# Antibody variants against elongation factor 1-beta

The target is elongation factor 1-beta from Methanocella arvoryzae: MADVVASIRVMPDSADRDLNELMDALKAAVPAGTKFQKFELKPIAFGLKAIMATVTVDDSEGGTEPVEEAWSKVPGVESVNVEATGRAF

The starting antibody Fv, numbered sequentially along each chain: VH: EVQLVQSGAEVKKPGESLKISCKGSGYTSTHFFIGWVRQMPGKGLEWMGIIYISTSDTRYSPSFQGQVTISADKSITTAYLQWSSLKASDTAMYYCARLNFNNPKGGDHWGQGTLVTVSS VL: DIVMTQTPLSSPVTLGQPASISCRSSQSLDNGFGFITLYWLQQRPGQPPRLLIYEVSKRASGVPDRFSGSGAGTDFTLKISRVEAEDVGVYYCMQVYQPPITFGGGTKVEIK

In silico complex, binder last:
Amino acid sequence: MADVVASIRVMPDSADRDLNELMDALKAAVPAGTKFQKFELKPIAFGLKAIMATVTVDDSEGGTEPVEEAWSKVPGVESVNVEATGRAF
Amino acid sequence: EVQLVQSGAEVKKPGESLKISCKGSGYTSTHFFIGWVRQMPGKGLEWMGIIYISTSDTRYSPSFQGQVTISADKSITTAYLQWSSLKASDTAMYYCARLNFNNPKGGDHWGQGTLVTVSS
Amino acid sequence: DIVMTQTPLSSPVTLGQPASISCRSSQSLDNGFGFITLYWLQQRPGQPPRLLIYEVSKRASGVPDRFSGSGAGTDFTLKISRVEAEDVGVYYCMQVYQPPITFGGGTKVEIK
């Protein structure tokens, strides 16, 4: 019943990683109970970019933990951090 | 264990060239940044520039552009800082650092420093 | 270039008492995504620097919880809740928001 919108920072393991391929792999790995909304790329340093993901999750089905776990296992991902959460209607 | 070992202290005269090194160990990836930092005697830290080891893409702070050369040999995980003509004002401690911008929780790694003394 | 201004320049502290170090940036470091690439480094006497705090308030691995960071926008603070002898050294803020990377001028913490 409670939808939660989350902003998740996914860091690639290298600055020369093909981010289009990585974003496609992340979309493919979205688990049940998570609705992918969008990605935005944010420069961090010297060509390294963060993938800023917006997702909607069902808090009654484990919140963001399933997508955090799934995305952390995608090859080319160095870290996954939930940066913000808020209720969606 | 990740370690950065820098080349030993140098005593030079103005006008001489110098190349100091920063050799990494305890990891196999070349997908990381090495930064060079100057610390003049009794002063704070100054960012000189940074190199991405796998591609050798290099970016200098403006005050160091054209003053030094930063390079790398990824086959031996080594970064270099080089002067073609030293000045007395280059007397300083020089640190290299491996920076984990993609996962900073794990911390950073710094070399022990290379003291460069330039005097007549 | 983003100028980082630290105060105080020197902070003599009685052992066991708190220390507070301020860092101000010449422009906002907010990126709109809920994290700020503002870092704190510690340099003990005769040693290379080490990372203490990343992203304003997050402690690097192995850093004691007496170190805490806070701030947003242009104003950032590092606090040591109870200074120990091993905390003597110079502390630097560092921004990685916009090239070139820049440091604050440093704050020396010493036991009085």
């Amino acid at each position: 019943m409670a939808d939660v919108v989350a902003s998740i920072r996914v860091m690639p393991d290298s600055a020369d990683r093909d981010l289009n391929e990585l974003m496609d792999a992340l979309k493919a790995a979205v688990p049940a109970g998570t609705k992918f909304q969008k990605f935005e790329l944010k420069p961090i340093a010297f060509g390294l970019k963060a993938i800023m993901a917006t997702v909607t999750v069902d808090d009654s089905e484990g919140g963001t933990e399933p997508v955090e776990e799934a995305w952390s296992k995608v090859p080319g991902v160095e870290s996954v951090n939930v940066e913000a959460t808020g209720r969606a209607f | 264990e990740v370690q950065l070992v820098q080349s030993g202290a140098e005593v030079k005269k103005p006008g001489e060239s110098l190349k100091i090194s920063c050799k990494g160990s305890g990891y196999t990836s070349t997908h990381f940044f090495i930064g060079w930092v100057r610390q003049m005697p009794g002063k704070g830290l100054e960012w000189m520039g940074i190199i991405y080891i796998s591609t050798s893409d290099t970016r200098y702070s403006p005050s160091f552009q054209g003053q030094v050369t930063i390079s790398a040999d990824k086959s031996i995980t080594t970064a270099y800082l080089q002067w073609s003509s030293l000045k007395a004002s280059d007397t300083a401690m020089y640190y290299c650092a491996r920076l984990n911008f993609n996962n900073p929780k794990g911390g950073d790694h710094w070399g022990q420093g290379t003291l460069v003394t330039v005097s007549s | 270039d983003i100028v980082m201004t630290q105060t105080p320049l020197s902070s003599p502290v009685t052992l066991g008492q708190p220390a507070s170090i301020s860092c101000r940036s010449s422009q906002s470091l907010d990126n709109g995504f809920g994290f700020i690439t503002l870092y704190w480094l510690q340099q003990r006497p005769g040693q290379p620097p080490r990372l203490l705090i990343y992203e304003v308030s997050k402690r690097a691995s192995g850093v004691p919880d007496r170190f805490s960071g806070s701030g947003a926008g242009t104003d950032f603070t590092l606090k040591i809740s109870r200074v120990e002898a091993e905390d003597v050294g110079v502390y630097y803020c560092m921004q990685v928001y916009q090239p070139p990377i820049t440091f604050g001028g440093g704050t020396k913490v010493e036991i009085k």

All structures and binding outcomes here are computed predictions, not measurements.

## The heavy-chain loops

Round 1: what does heavy-chain Asn100→Ser/Asn102→Arg do? In CDR-H3, Asn100 has no stable target contact, while Asn102 rests against target Met11, Leu48 and Glu78. It also hydrogen-bonds to the backbone of target Pro12 and Asp13 and, through its own backbone, to Ser79.

Result: The variant underperforms the start in silico by a wide margin and cannot be placed confidently on the target. Arginine may be too long for this site, though either substitution could be responsible.

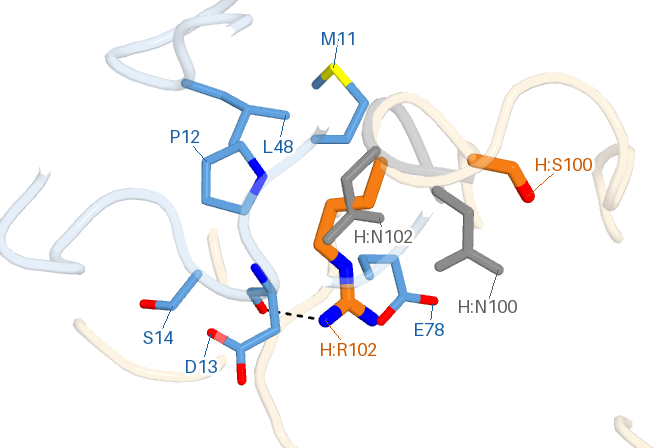
Heavy-chain Asn100→Ser/Asn102→Arg, with old side chains gray, new ones orange and target residues, including Met11, Leu48 and Glu78, blue. In every panel, a dashed line is a polar contact in that particular model; only those that persist from model to model count as bonds in the text.

Round 2: how does heavy-chain Tyr52→Gln/Asn102→Met fare? This pair replaces the same asparagine and a CDR-H2 tyrosine that lies against target Ala15 and hydrogen-bonds to its backbone.

Result: It underperforms in silico, so the start remains the working design. The antibody shifts, with Gln52 bonding to the backbone of target Asp13 and Met102 meeting Asp13, Leu48 and Glu78. Heavy-chain Phe33 loses target Phe46, which may contribute to the decline.

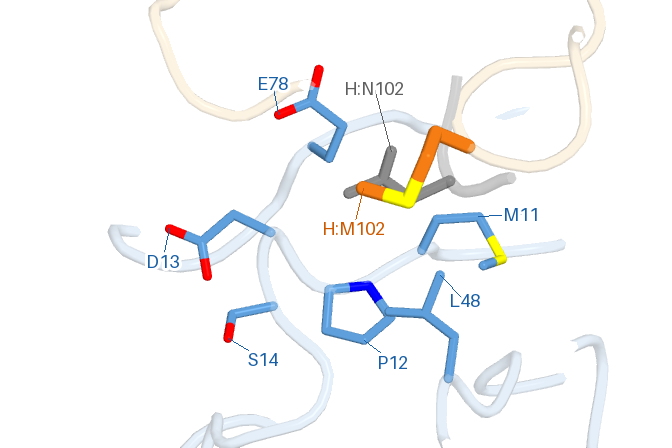
Heavy-chain Asn102→Met near target Asp13, Leu48 and Glu78.

Round 3: what about heavy-chain Tyr52→Asp alone, which swaps the ring on target Ala15 for a short acid?

Result: It ties with the working design in silico and is not kept. Asp52 only grazes target Ala15 and the hydrogen bond is gone, suggesting that the tyrosine's contacts are dispensable.

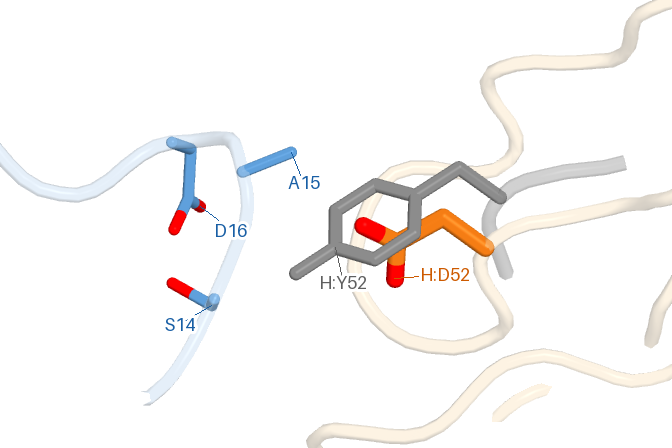
Heavy-chain Tyr52→Asp beside target Ser14, Ala15 and Asp16.

## The light chain and the target's strands

Round 4: what follows from light-chain Phe33→Trp/Val96→Leu? Phe33 in CDR-L1 lies across target Glu40, Lys42 and Met52, while Val96 in CDR-L3 brushes target Ile44 and Ala45.

Result: The pair probably underperforms in silico and is dropped. Trp33 keeps the same partners and Leu96 skims target Ile44, but light-chain Phe35 loses target Glu83 and heavy-chain Asn102 loses target Leu48. Extra bulk may disturb the fit.

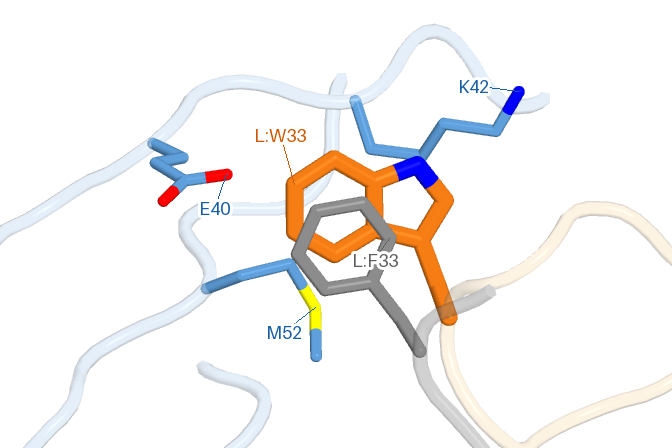
Light-chain Phe33→Trp with target Glu40, Lys42 and Met52.

Round 5: how does light-chain Gly34→His/Val96→Tyr compare? Gly34 in CDR-L1 just reaches target Glu83, and Val96 is similarly peripheral at target Ile44 and Ala45.

Result: The prediction is about level, and the working design stands. His34 settles against target Glu83 and Ala84, and Tyr96 against Ile44. Losses elsewhere, including heavy-chain Phe101's contact with target Phe46, may cancel these gains.

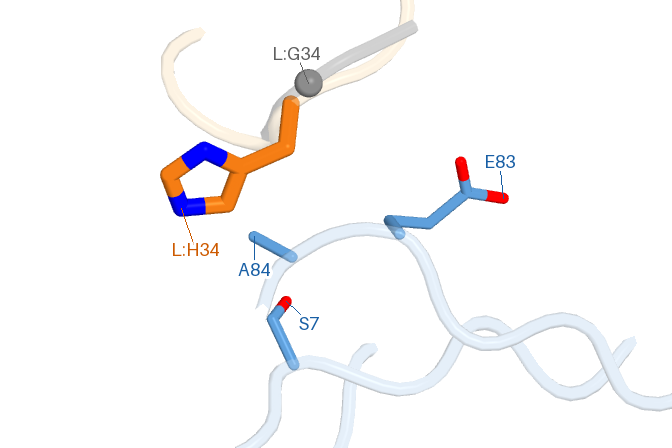
Light-chain Gly34→His near target Ser7, Glu83 and Ala84.

## Around the target's Asp13–Asp16 loop and Lys42

Round 6: what happens with heavy-chain Phe32→Tyr/Tyr52→Asp? Phe32 in CDR-H1 makes no lasting target contact, and Tyr52 sits on target Ala15.

Result: This combination underperforms in silico and is discarded. Tyr32 also lacks a steady partner, but heavy-chain His31 moves from target Ser14 and Asp16 to Asp13, and heavy-chain Phe33 loses target Phe46. Since Asp52 alone is neutral, Tyr32 seems costly in this pairing, perhaps by reshaping its loop.

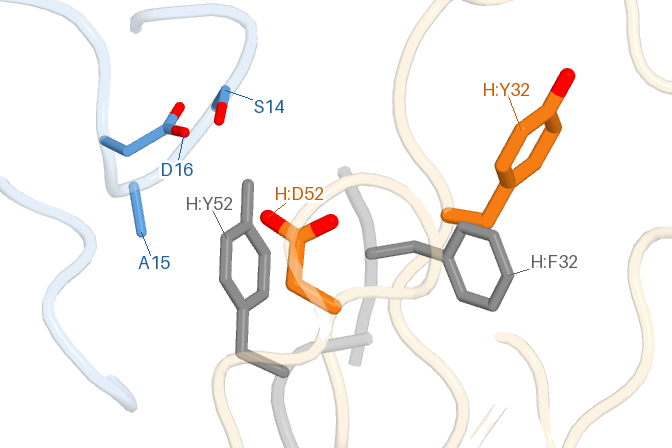
Heavy-chain Phe32→Tyr/Tyr52→Asp with target Ser14, Ala15 and Asp16.

Round 7: what comes of heavy-chain Asn102→Met/light-chain Asn31→Asp? Asn102 bonds to the target backbone at Pro12 and Asp13, while Asn31 in CDR-L1 grazes target Lys42.

Result: The pair outperforms in silico and becomes the working design. Asp31 forms a salt bridge with target Lys42. Met102 gives up the Pro12 and Asp13 bonds but fits against target Asp13, Ser14, Leu48 and Glu78, keeping its backbone bond to Ser79. The new charge pair is a plausible cause, although neither substitution is tested alone.

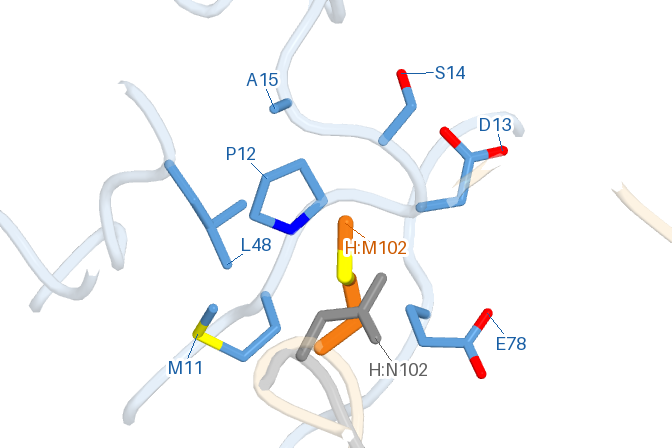
Heavy-chain Asn102→Met among target Asp13, Ser14, Leu48 and Glu78.

## CDR-L3 and CDR-L1

Round 8: how does light-chain Val96→Leu do by itself? The valine now has only a faint contact with target Ile44.

Result: It slightly outperforms in silico and is carried forward. Leu96 has no persistent target contact, and light-chain Ile101 loses target Phe46, so the contacts do not explain the gain.

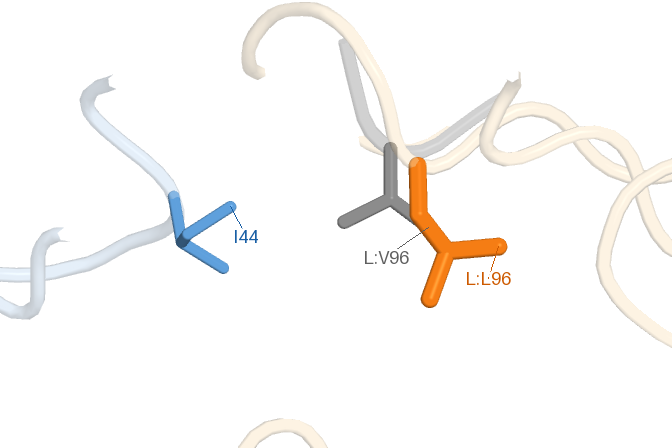
Light-chain Val96→Leu beside target Ile44.

Round 9: what is the effect of light-chain Gly34→Pro/Pro99→Glu? Gly34 skims target Glu83, and Pro99 in CDR-L3 has no regular target partner.

Result: The variant outperforms in silico, and both substitutions join the working design. Pro34 nestles against target Met52, Glu83 and Ala84. Glu99 meets target Phe46, as do heavy-chain Phe101 and light-chain Ile101 once again. Proline may steady CDR-L1 while fuller burial of the target's ring adds nonpolar contact, but the contributions cannot be separated.

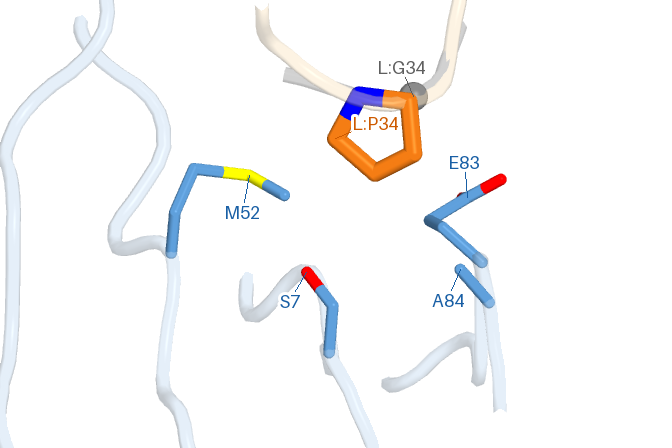
Light-chain Gly34→Pro with target Met52, Glu83 and Ala84.

Round 10: where does light-chain Ile101→Val land? The isoleucine, in CDR-L3, touches target Phe46.

Result: It matches the working design in silico, and isoleucine stays. Valine still reaches target Phe46, and heavy-chain Trp47 joins it, so a slightly smaller nonpolar group appears sufficient.

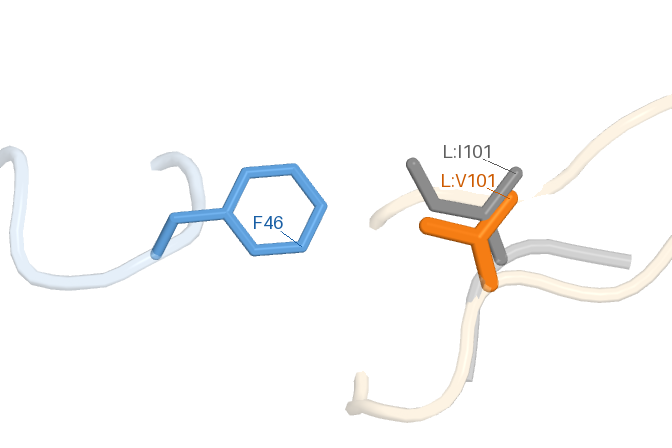
Light-chain Ile101→Val next to target Phe46.

## CDR-H3, CDR-L1 and CDR-H1

Round 11: what does heavy-chain Met102→Phe do? The methionine lies against target Ser14, Ala15, Leu48 and Glu78.

Result: The two are about even in silico, and methionine is retained. Phe102 trades target Ala15 for Asp13 and preserves the other contacts, including the backbone bond to Ser79. The site seems to accept either large nonpolar side chain.

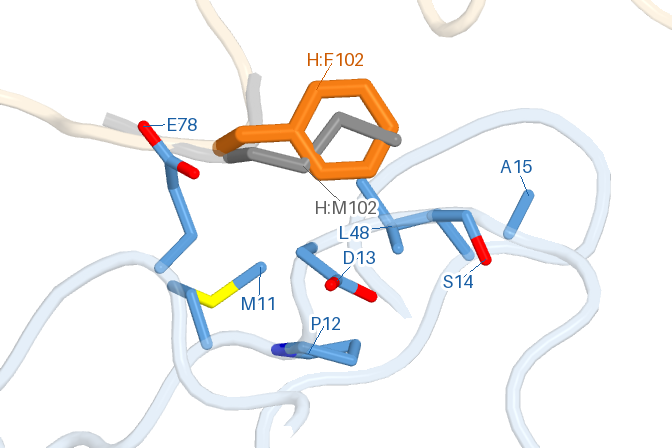
Heavy-chain Met102→Phe among target Asp13, Ser14, Leu48 and Glu78.

Round 12: how does light-chain Phe35→Gly fare? This CDR-L1 ring contacts target Arg9, Lys42, Ile44, Met52 and Glu83.

Result: It underperforms heavily in silico and is rejected. Gly35 offers only a backbone hydrogen bond to target Lys42, and heavy-chain Phe101 loses target Ala45 and Leu48. Removing the ring probably uncovers the nonpolar patch at target Ile44 and Met52 and loosens the neighboring fit.

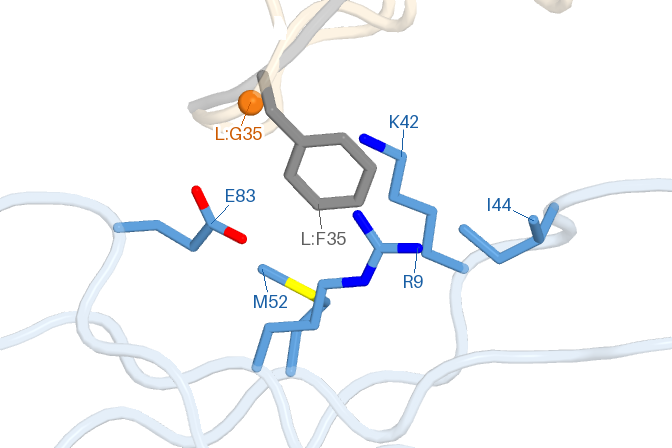
Light-chain Phe35→Gly with target Arg9, Lys42, Ile44, Met52 and Glu83.

Round 13: what about heavy-chain Lys105→Asn? The lysine, in CDR-H3, hydrogen-bonds to target Asn81.

Result: Predicted performance holds steady, and lysine stays. The shorter Asn105 hardly reaches target Asn81, which suggests that the bond adds little.

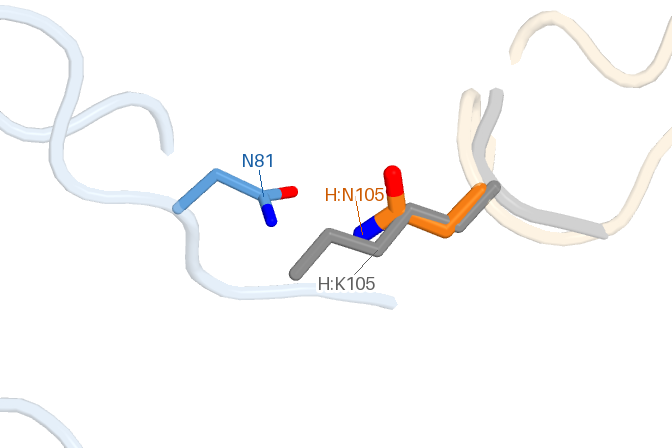
Heavy-chain Lys105→Asn beside target Asn81.

Round 14: how does light-chain Phe33→Tyr compare? The phenylalanine covers target Glu40, Lys42 and Met52.

Result: It is a draw in silico, leaving the working design unchanged. Tyr33 covers the same residues, so the shared ring probably matters more than the added hydroxyl.

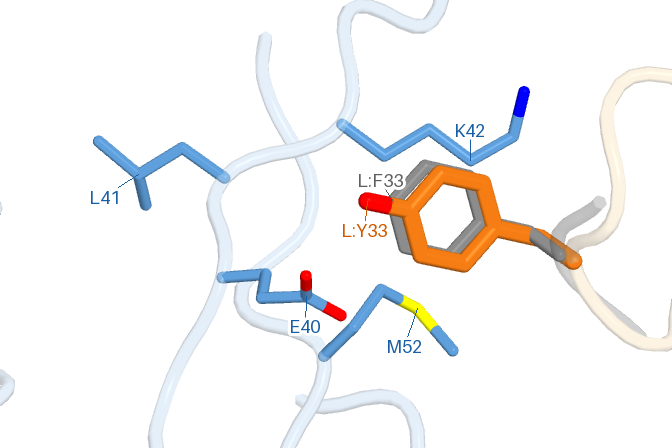
Light-chain Phe33→Tyr near target Glu40, Lys42 and Met52.

Round 15: what happens with heavy-chain His31→Asn/Gly106→Lys? His31 in CDR-H1 touches target Ser14, while Gly106 in CDR-H3 has no stable target contact.

Result: The pair is on par in silico and is not adopted. Asn31 keeps target Ser14, and Lys106 forms a salt bridge with target Glu78. Heavy-chain Phe33 and Phe101 both lose target Leu48, possibly offsetting that attraction.

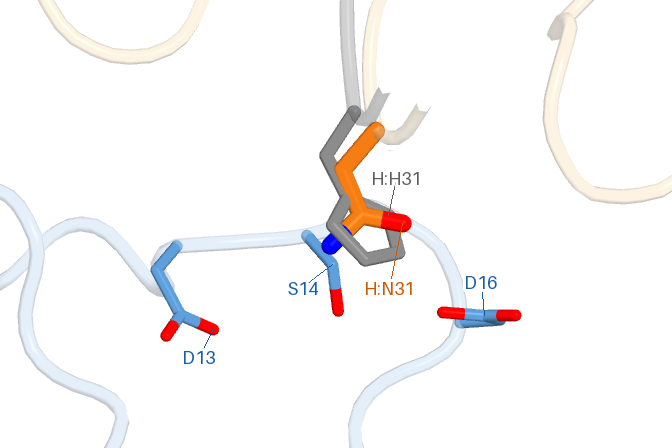
Heavy-chain His31→Asn with target Asp13, Ser14 and Asp16.

## The whole interface

The best design overall comes from round 9. It carries heavy-chain Asn102→Met and light-chain Asn31→Asp/Gly34→Pro/Val96→Leu/Pro99→Glu, and it far outperforms the start in silico, with a confidently predicted interface.

Its sequence is: VH: EVQLVQSGAEVKKPGESLKISCKGSGYTSTHFFIGWVRQMPGKGLEWMGIIYISTSDTRYSPSFQGQVTISADKSITTAYLQWSSLKASDTAMYYCARLNFMNPKGGDHWGQGTLVTVSS VL: DIVMTQTPLSSPVTLGQPASISCRSSQSLDDGFPFITLYWLQQRPGQPPRLLIYEVSKRASGVPDRFSGSGAGTDFTLKISRVEAEDVGVYYCMQLYQEPITFGGGTKVEIK

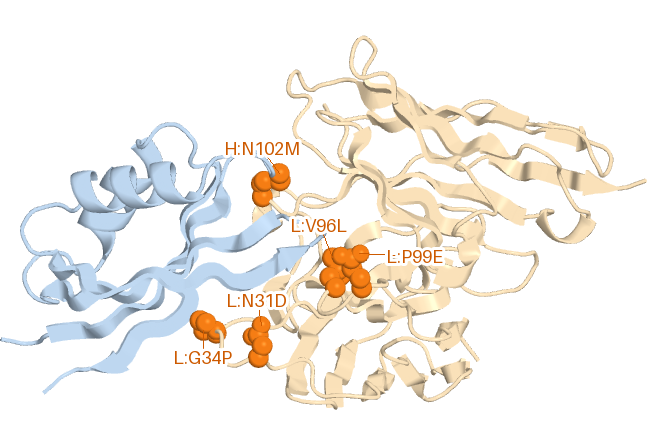
The final complex, with the target pale blue, the antibody pale orange and side chains that differ from the start as orange spheres.

The predictions favor aromatic cover on the target's strands. Light-chain Phe35, over target Ile44 and Met52, is the clearest case, and light-chain position 33 takes phenylalanine or tyrosine. Nearby, they favor light-chain Asp31 opposite target Lys42 and light-chain Pro34 against target Met52, Glu83 and Ala84, though each arrives with a second substitution. Leucine has a small, unexplained edge at light-chain position 96.

In the favored design, target Phe46 is surrounded by heavy-chain Phe33, Ile50, Arg59 and Phe101 and light-chain Glu99 and Ile101, the last replaceable by valine. Heavy-chain position 102 suits methionine or phenylalanine against target Leu48, with its backbone bonded to target Ser79. The hydrogen bonds from heavy-chain Tyr52 and Lys105 appear optional.

The predictions argue most strongly against stripping the ring from light-chain Phe35 and against heavy-chain Asn100→Ser/Asn102→Arg. They also disfavor heavy-chain Tyr52→Gln/Asn102→Met and Phe32→Tyr/Tyr52→Asp, both of which separate heavy-chain Phe33 from target Phe46, and probably light-chain Phe33→Trp/Val96→Leu.